# Nanobody variants against an Entotheonella DUF4258 protein

The target is a DUF4258 domain-containing protein from Entotheonella.

Target sequence: MQWPDWWEWELEISPHVEKRMGDRDFTEIDLRTMLENADAYRTDVVEGRWLIETQHRRNRWHVIVEPDPVESLLVVITAYPVDR

Starting nanobody, numbered sequentially: QVQLQESGGGSVQPGGSLTLSCAASGYTFSKYAMGWFRQAPGKENEGVAAISSNGGKTTYADSVKGRFTISRDNAKDTVYLRMNSLKPEDTAIYYCASAEIYGFHPPDYDYWGQGTQVTVSS

Predicted structure:
Amino acid sequence: MQWPDWWEWELEISPHVEKRMGDRDFTEIDLRTMLENADAYRTDVVEGRWLIETQHRRNRWHVIVEPDPVESLLVVITAYPVDR
Amino acid sequence: QVQLQESGGGSVQPGGSLTLSCAASGYTFSKYAMGWFRQAPGKENEGVAAISSNGGKTTYADSVKGRFTISRDNAKDTVYLRMNSLKPEDTAIYYCASAEIYGFHPPDYDYWGQGTQVTVSS
């Protein structure tokens, strides 16, 4: 899998994602592991964002990220499990 | 307690138009992004259109671009979906939803209306 240049940028975790960590029972370590083990990516419908396909605890998960080229950060917008 | 109530659904012939409205109450509407989602029988819930809290950004599913327009009136706590050139594949239950963050994915939306049926058939 060939990743874009921004894949290696520093990860920024938003306050929204911190709330989702509690609601959806995953940690920052889990999030970083999901990104490291991601098996696909595609553009998101929202311009400038990307959908990362991965897995966590035997479920499929999506992680939505937004590269910020001004700050050279990869902002995590949200993460959620997907049905089946 | 947050309430979202959709209205304006109905039956229309292909090529017709409808405008959906969603009235919000019980929270500060102007701080929230809003979205329209739809679910056809046997299909998953999908994003149709989303609008940022101040209305400055909009996003549309490719299948509705150029035909549907999302708008909001923060003075009336209402979001709209103007649907033109309707096709049979637009037949679905349409849901209004509200989220703290601007997004296009159902899991990001915390508050949901009960839905309004749109049926497009000849």

All structures and binding effects here are computed, not measured.

## T59Y and Y102F

The nanobody's Thr59, in CDR2, rests against the target's Val45 and Val46. Its Tyr102, in CDR3, touches Val46 and makes a backbone hydrogen bond to the target's Arg49. Would the T59Y/Y102F variant bind more weakly or more strongly than the template, the best design so far?

Prediction: More weakly, most likely. The model cannot place it reliably. Tyrosine may be too bulky at 59, or the hydroxyl at 102 may matter.

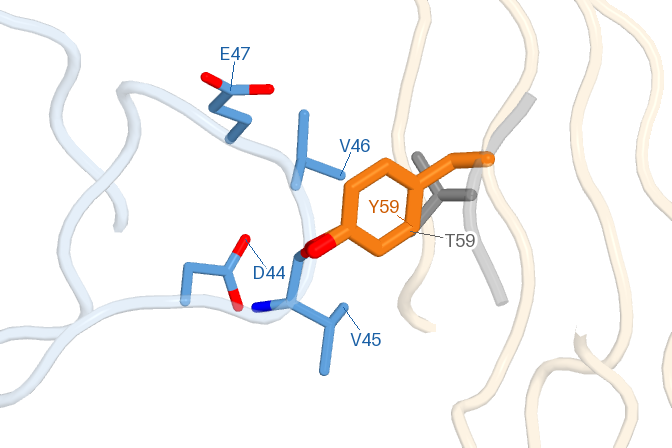
T59Y beside target Val45 and Val46, with the old side chain gray, the new one orange and target residues blue. The close-ups each come from a single predicted structure, whose polar contacts are dashed; a bond that most other predictions lack is treated as absent in the text.

## G103R and D110S

In CDR3, Gly103 grazes target Val46 and Arg49, and Asp110 forms a salt bridge with target Arg20. Is this variant predicted to improve on the template?

Prediction: No, it is a large step backward, with no dependable binding position. Adding a positive charge and removing a negative one probably suits this arginine-rich surface poorly.

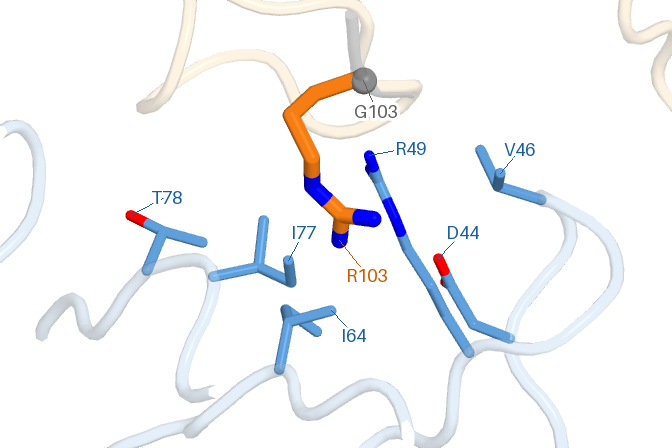
G103R, overlaid on the earlier design's pose, near target Val46, Arg49 and Ile77.

## T59Q, Y102T and F104L

The nanobody's Thr59, Tyr102 and Phe104 together cover target Val45 and Val46. Does this variant still hold on as well?

Prediction: No, far less well, and its placement is uncertain. Losing both aromatic rings and lengthening the polar side chain at 59 may leave the valines poorly covered.

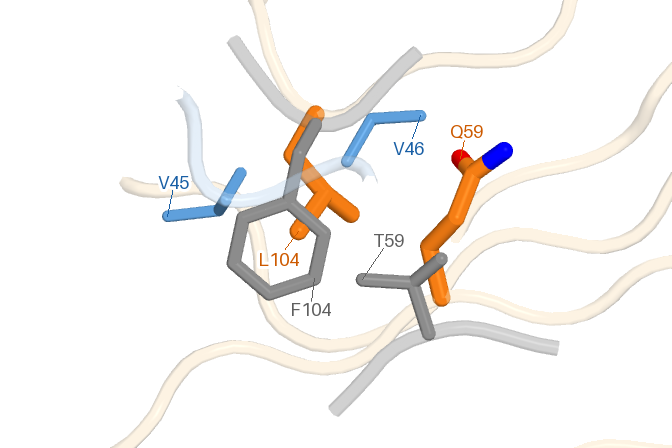
T59Q and F104L with target Val45 and Val46.

## I101T, F104I and H105F

The nanobody's Ile101 lies against target His16 and Ile77, and Phe104 against Val45. His105 hydrogen-bonds to target Asp44 and Tyr80 and touches Ile64. Is the variant predicted to bind more strongly?

Prediction: No, it appears much weaker, and no clear complex emerges. Smaller side chains at 101 and 104 may give up nonpolar contact, while phenylalanine cannot make histidine's hydrogen bonds.

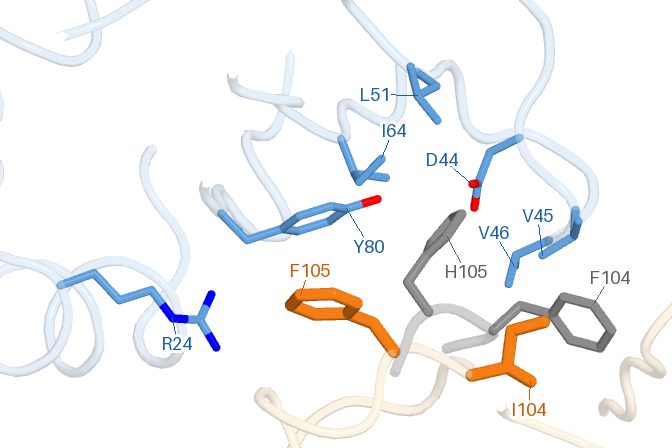
H105F and F104I near target Asp44, Val45, Ile64 and Tyr80.

## E100I and D110H

The nanobody's Glu100 just reaches target Lys19, while Asp110 pairs with Arg20. Should this variant bind more tightly or more loosely?

Prediction: Far more loosely, without a trustworthy pose. Both mutations remove acids facing a positively charged helix, which is the likely cost.

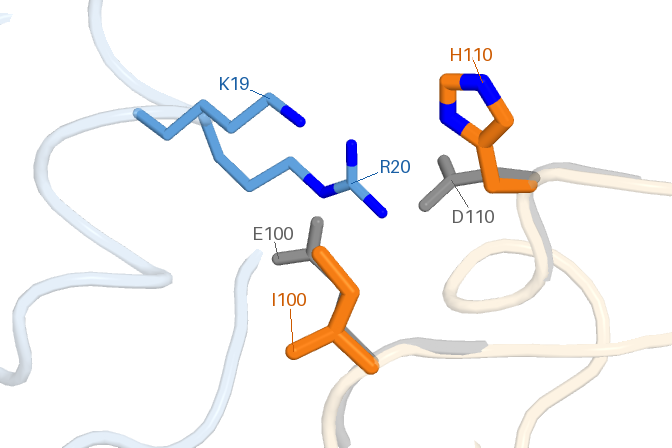
E100I and D110H, overlaid on the earlier design's pose, with target Lys19 and Arg20.

## H105Y and D108L

The nanobody's His105 hydrogen-bonds to target Asp44 and Tyr80. Asp108 hydrogen-bonds to target Thr78 and, through a backbone bond, to Arg20. Would this variant be weaker or stronger?

Prediction: Much weaker, most likely, and its position is unresolved. Leucine's side chain cannot hydrogen-bond to Thr78, and tyrosine may crowd the space histidine fills.

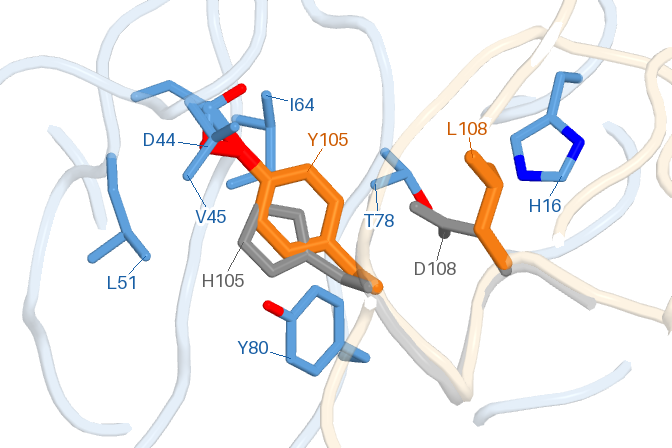
H105Y and D108L near target Asp44, Thr78 and Tyr80.

## Y102R and D108N

The nanobody's Tyr102 meets target Val46 and Arg49, and Asp108 meets Arg20 and Thr78. Is an improvement expected?

Prediction: No, a major setback, with no reliable fit. Arginine at 102 may repel Arg49, and asparagine keeps aspartate's shape but drops its charge beside a basic helix.

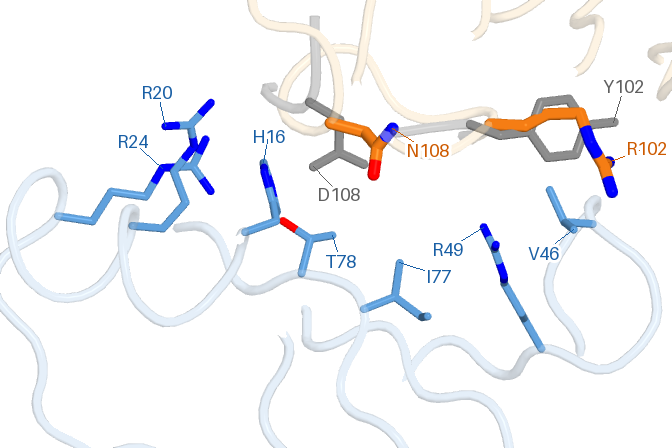
D108N and Y102R near target Arg20, Val46, Arg49 and Thr78.

## G56V, E100D and G103L

The nanobody's Gly56, in CDR2, has no lasting contact with the target. Glu100 only brushes target Lys19, and Gly103 brushes Val46 and Arg49. Does the variant keep the template's grip?

Prediction: Yes, and it holds on better. Asp100 hydrogen-bonds to target His16 and forms a salt bridge with Lys19, Leu103 settles against His16 and Ile77, and Val56 stays clear. Nearby, the nanobody's Asp108 gains contact with His16 and Asp110 with Lys19, although His105 lets go of Asp44 and Ile64.

The shorter acid seems better placed, and leucine supplies nonpolar surface that glycine lacks, but their effects cannot be separated. This variant becomes the template.

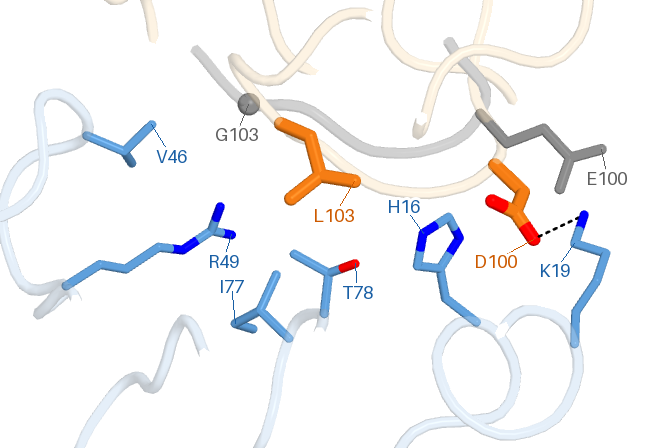
G103L and E100D with target His16, Lys19 and Ile77.

## K57R and L103V

The nanobody's Lys57, in CDR2, makes no consistent contact, while Leu103 sits against target His16 and Ile77. Is stronger binding predicted?

Prediction: Yes, it appears stronger. Arg57 forms a salt bridge with target Glu66 and hydrogen-bonds to the backbone of Glu47, despite the like charge of nearby Arg49. Val103 only skims Arg49, Ile77 and Thr78. Arginine's broad, hydrogen-bonding tip may explain the gain, though neither mutation is tested alone. Both carry forward.

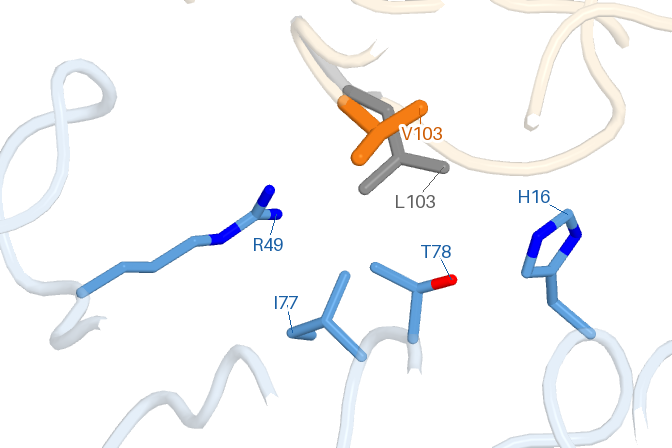
L103V with target His16, Arg49, Ile77 and Thr78.

## P107F and D110N

The nanobody's Pro107 makes a backbone hydrogen bond to target Arg24, and Asp110 now pairs with Lys19 and Arg20. Is binding expected to tighten or loosen?

Prediction: It loosens greatly. Phe107 adds contacts with target Arg20, Tyr80 and Pro81, but Asn110 loses the salt bridges. The nanobody's Arg57 also parts from Glu66, and Ile101 from Ile77. The extra aromatic contact apparently cannot offset the lost charge pairs, and removing proline may disturb the loop.

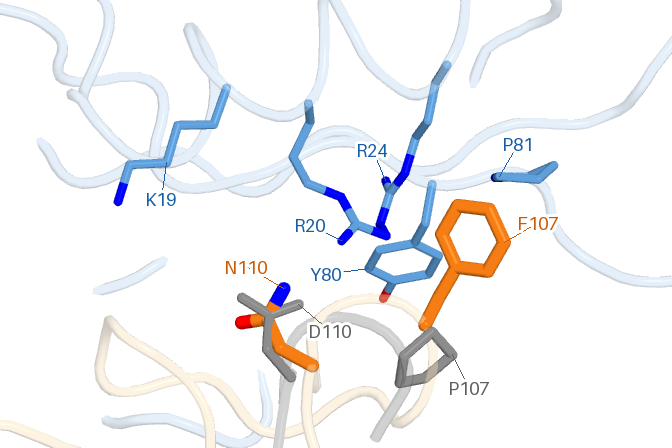
P107F and D110N near target Lys19, Arg20, Arg24 and Tyr80.

## R57N, F104Y and D110I

The nanobody's Arg57 engages target Glu47 and Glu66, Phe104 touches Val45, and Asp110 pairs with Lys19 and Arg20. Would this variant be weaker or stronger?

Prediction: Far weaker, most likely. Tyr104 still meets Val45, but Asn57 falls out of contact and Ile110 merely grazes Arg20. The nanobody's Ile101 leaves Ile77, while His105 regains Asp44 and Ile64. The lost salt bridges probably outweigh that recovery.

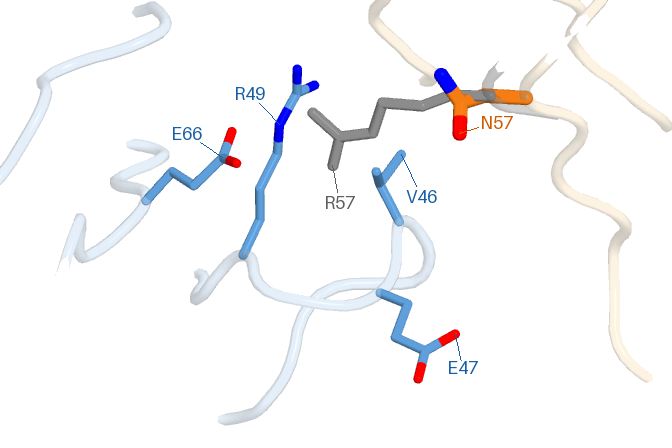
R57N with target Val46, Glu47, Arg49 and Glu66.

## K31S, M34L and P106A

None of the nanobody's Lys31 and Met34, in CDR1, or Pro106, in CDR3, keeps contact with the target. Is this variant predicted to be an improvement?

Prediction: Yes, an improvement. The new residues also stay off the target, so direct contacts do not explain it. Altered loop shape or reduced positive charge might contribute. This variant becomes the template.

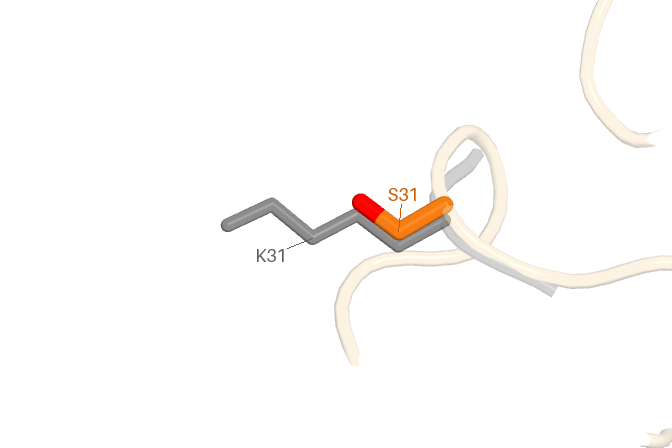
K31S, with no target residue close enough to draw.

## D100S, Y102G and D110F

The nanobody's Asp100 and Asp110 hold target His16, Lys19 and Arg20 between them, while Tyr102 meets Val46 and Arg49. Does the variant hold on as well?

Prediction: No, far less well, and the model finds no convincing placement. Losing both acids and the aromatic ring probably undermines the charged and nonpolar contacts together.

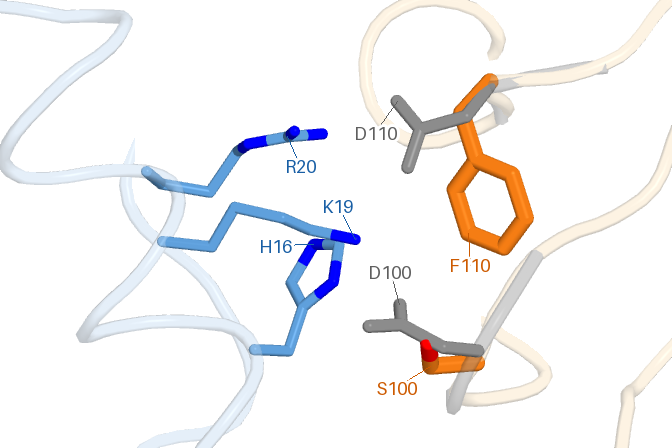
D100S and D110F, overlaid on the earlier design's pose, with target His16, Lys19 and Arg20.

## I101T, Y102V and D110N

The nanobody's Ile101 touches target His16 and Ile77, Tyr102 covers Val46, and Asp110 pairs with Lys19 and Arg20. Is stronger binding predicted?

Prediction: No, it appears much weaker. Thr101 keeps His16 but loses Ile77. Val102 keeps the backbone bond to Arg49 but loses Val46, and Asn110 forms no salt bridge. Smaller side chains and a missing charge plausibly share the cost.

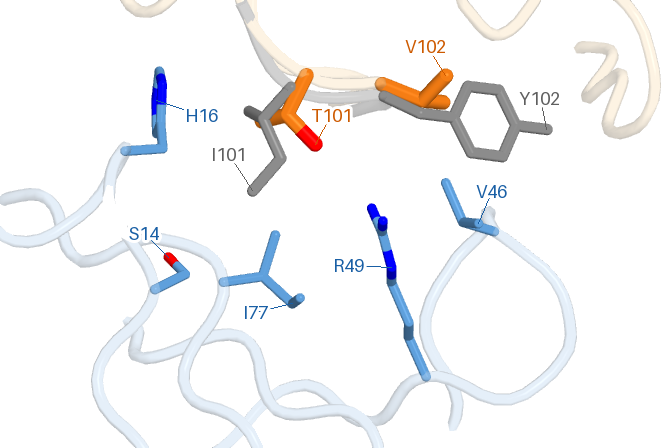
Y102V and I101T near target His16, Val46, Arg49 and Ile77.

## Y102L, D108E and D110S

The nanobody's Tyr102 covers target Val46, and Asp110 pairs with Lys19 and Arg20. Asp108 now hydrogen-bonds to His16 and Thr78 and forms a salt bridge with Arg24. Should binding be tighter or looser?

Prediction: Much looser. Glu108 preserves those polar bonds, but Leu102 misses Val46 and Ser110 loses contact altogether. That points to 102 and 110 as the likelier causes.

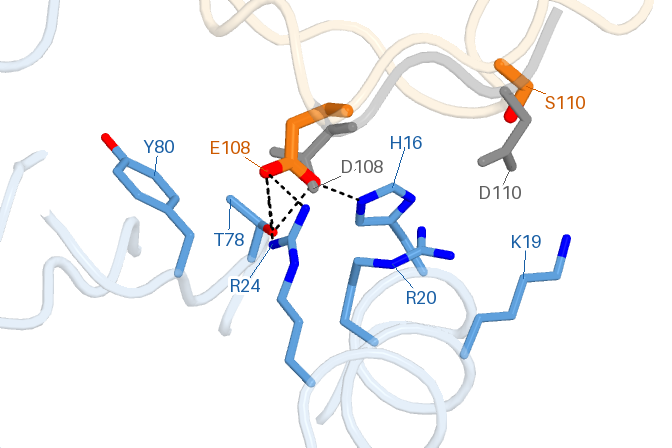
D108E and D110S near target His16, Lys19, Arg20 and Arg24.

## R57K, V103Q and P107R

The nanobody's Arg57 engages target Glu47 and Glu66. In this template Val103 rests against Ile77, and Pro107 has a backbone bond to Arg24. Would the variant be weaker or stronger?

Prediction: Far weaker, most likely. Lys57 again makes no lasting contact, suggesting that charge alone is insufficient there, and polar Gln103 leaves Ile77. Arg107 keeps the Arg24 bond and adds one to the backbone of target Pro81, but brings positive charge to a basic region. Asp108 gains a salt bridge with Arg20, evidently too little to compensate.

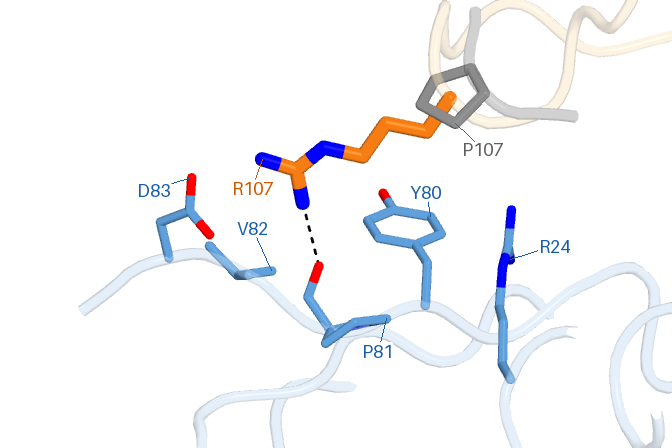
P107R near target Arg24, Tyr80 and Pro81.

## I101R, V103I and D110A

The nanobody's Ile101 touches target His16 and Ile77, Val103 touches Ile77, and Asp110 pairs with Lys19 and Arg20. Is an improvement expected?

Prediction: No, a large step backward. Arg101 hydrogen-bonds to target Ser14 but gives up Ile77, while Ile103 extends to His16 and Thr78. Ala110 makes no contact. The lost salt bridges and added positive charge probably outweigh the new contacts.

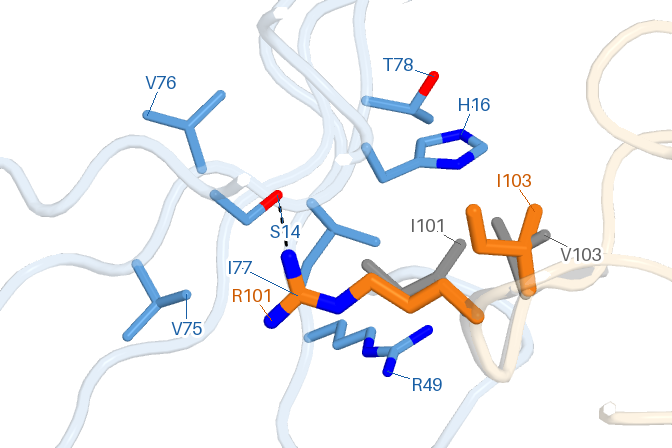
I101R and V103I near target Ser14, His16, Ile77 and Thr78.

## What the predictions favor

The best design carries K31S, M34L, G56V, K57R, E100D, G103V and P106A. It is predicted to bind far better than the start, with a confidently modelled interface.

Final sequence: QVQLQESGGGSVQPGGSLTLSCAASGYTFSSYALGWFRQAPGKENEGVAAISSNGVRTTYADSVKGRFTISRDNAKDTVYLRMNSLKPEDTAIYYCASADIYVFHAPDYDYWGQGTQVTVSS

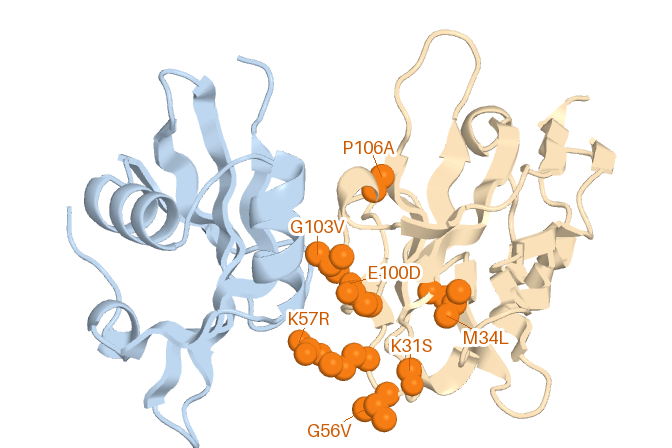
The final complex, with the target pale blue, the nanobody pale orange and side chains that differ from the start as orange spheres.

The predictions favor an acidic CDR3 facing the target's helical residues His16, Lys19, Arg20 and Arg24, supplied by the nanobody's Asp100, Asp108 and Asp110. Every variant that replaces Asp110 is predicted to bind far worse, although it is never changed alone.

They also favor nonpolar cover: isoleucine at 101 and valine or leucine at 103 against target Ile77, and Thr59 with aromatic Tyr102 and Phe104 over target Val45 and Val46. At the edges, the nanobody's Arg57 reaches target Glu47 and Glu66, His105 meets Tyr80, and Pro107 has its backbone bond to Arg24.

They disfavor neutralizing the CDR3 acids, adding arginine to that loop, shrinking Tyr102, or trading a salt bridge for extra contact elsewhere. Because every variant combines mutations, these preferences remain inferences about individual positions.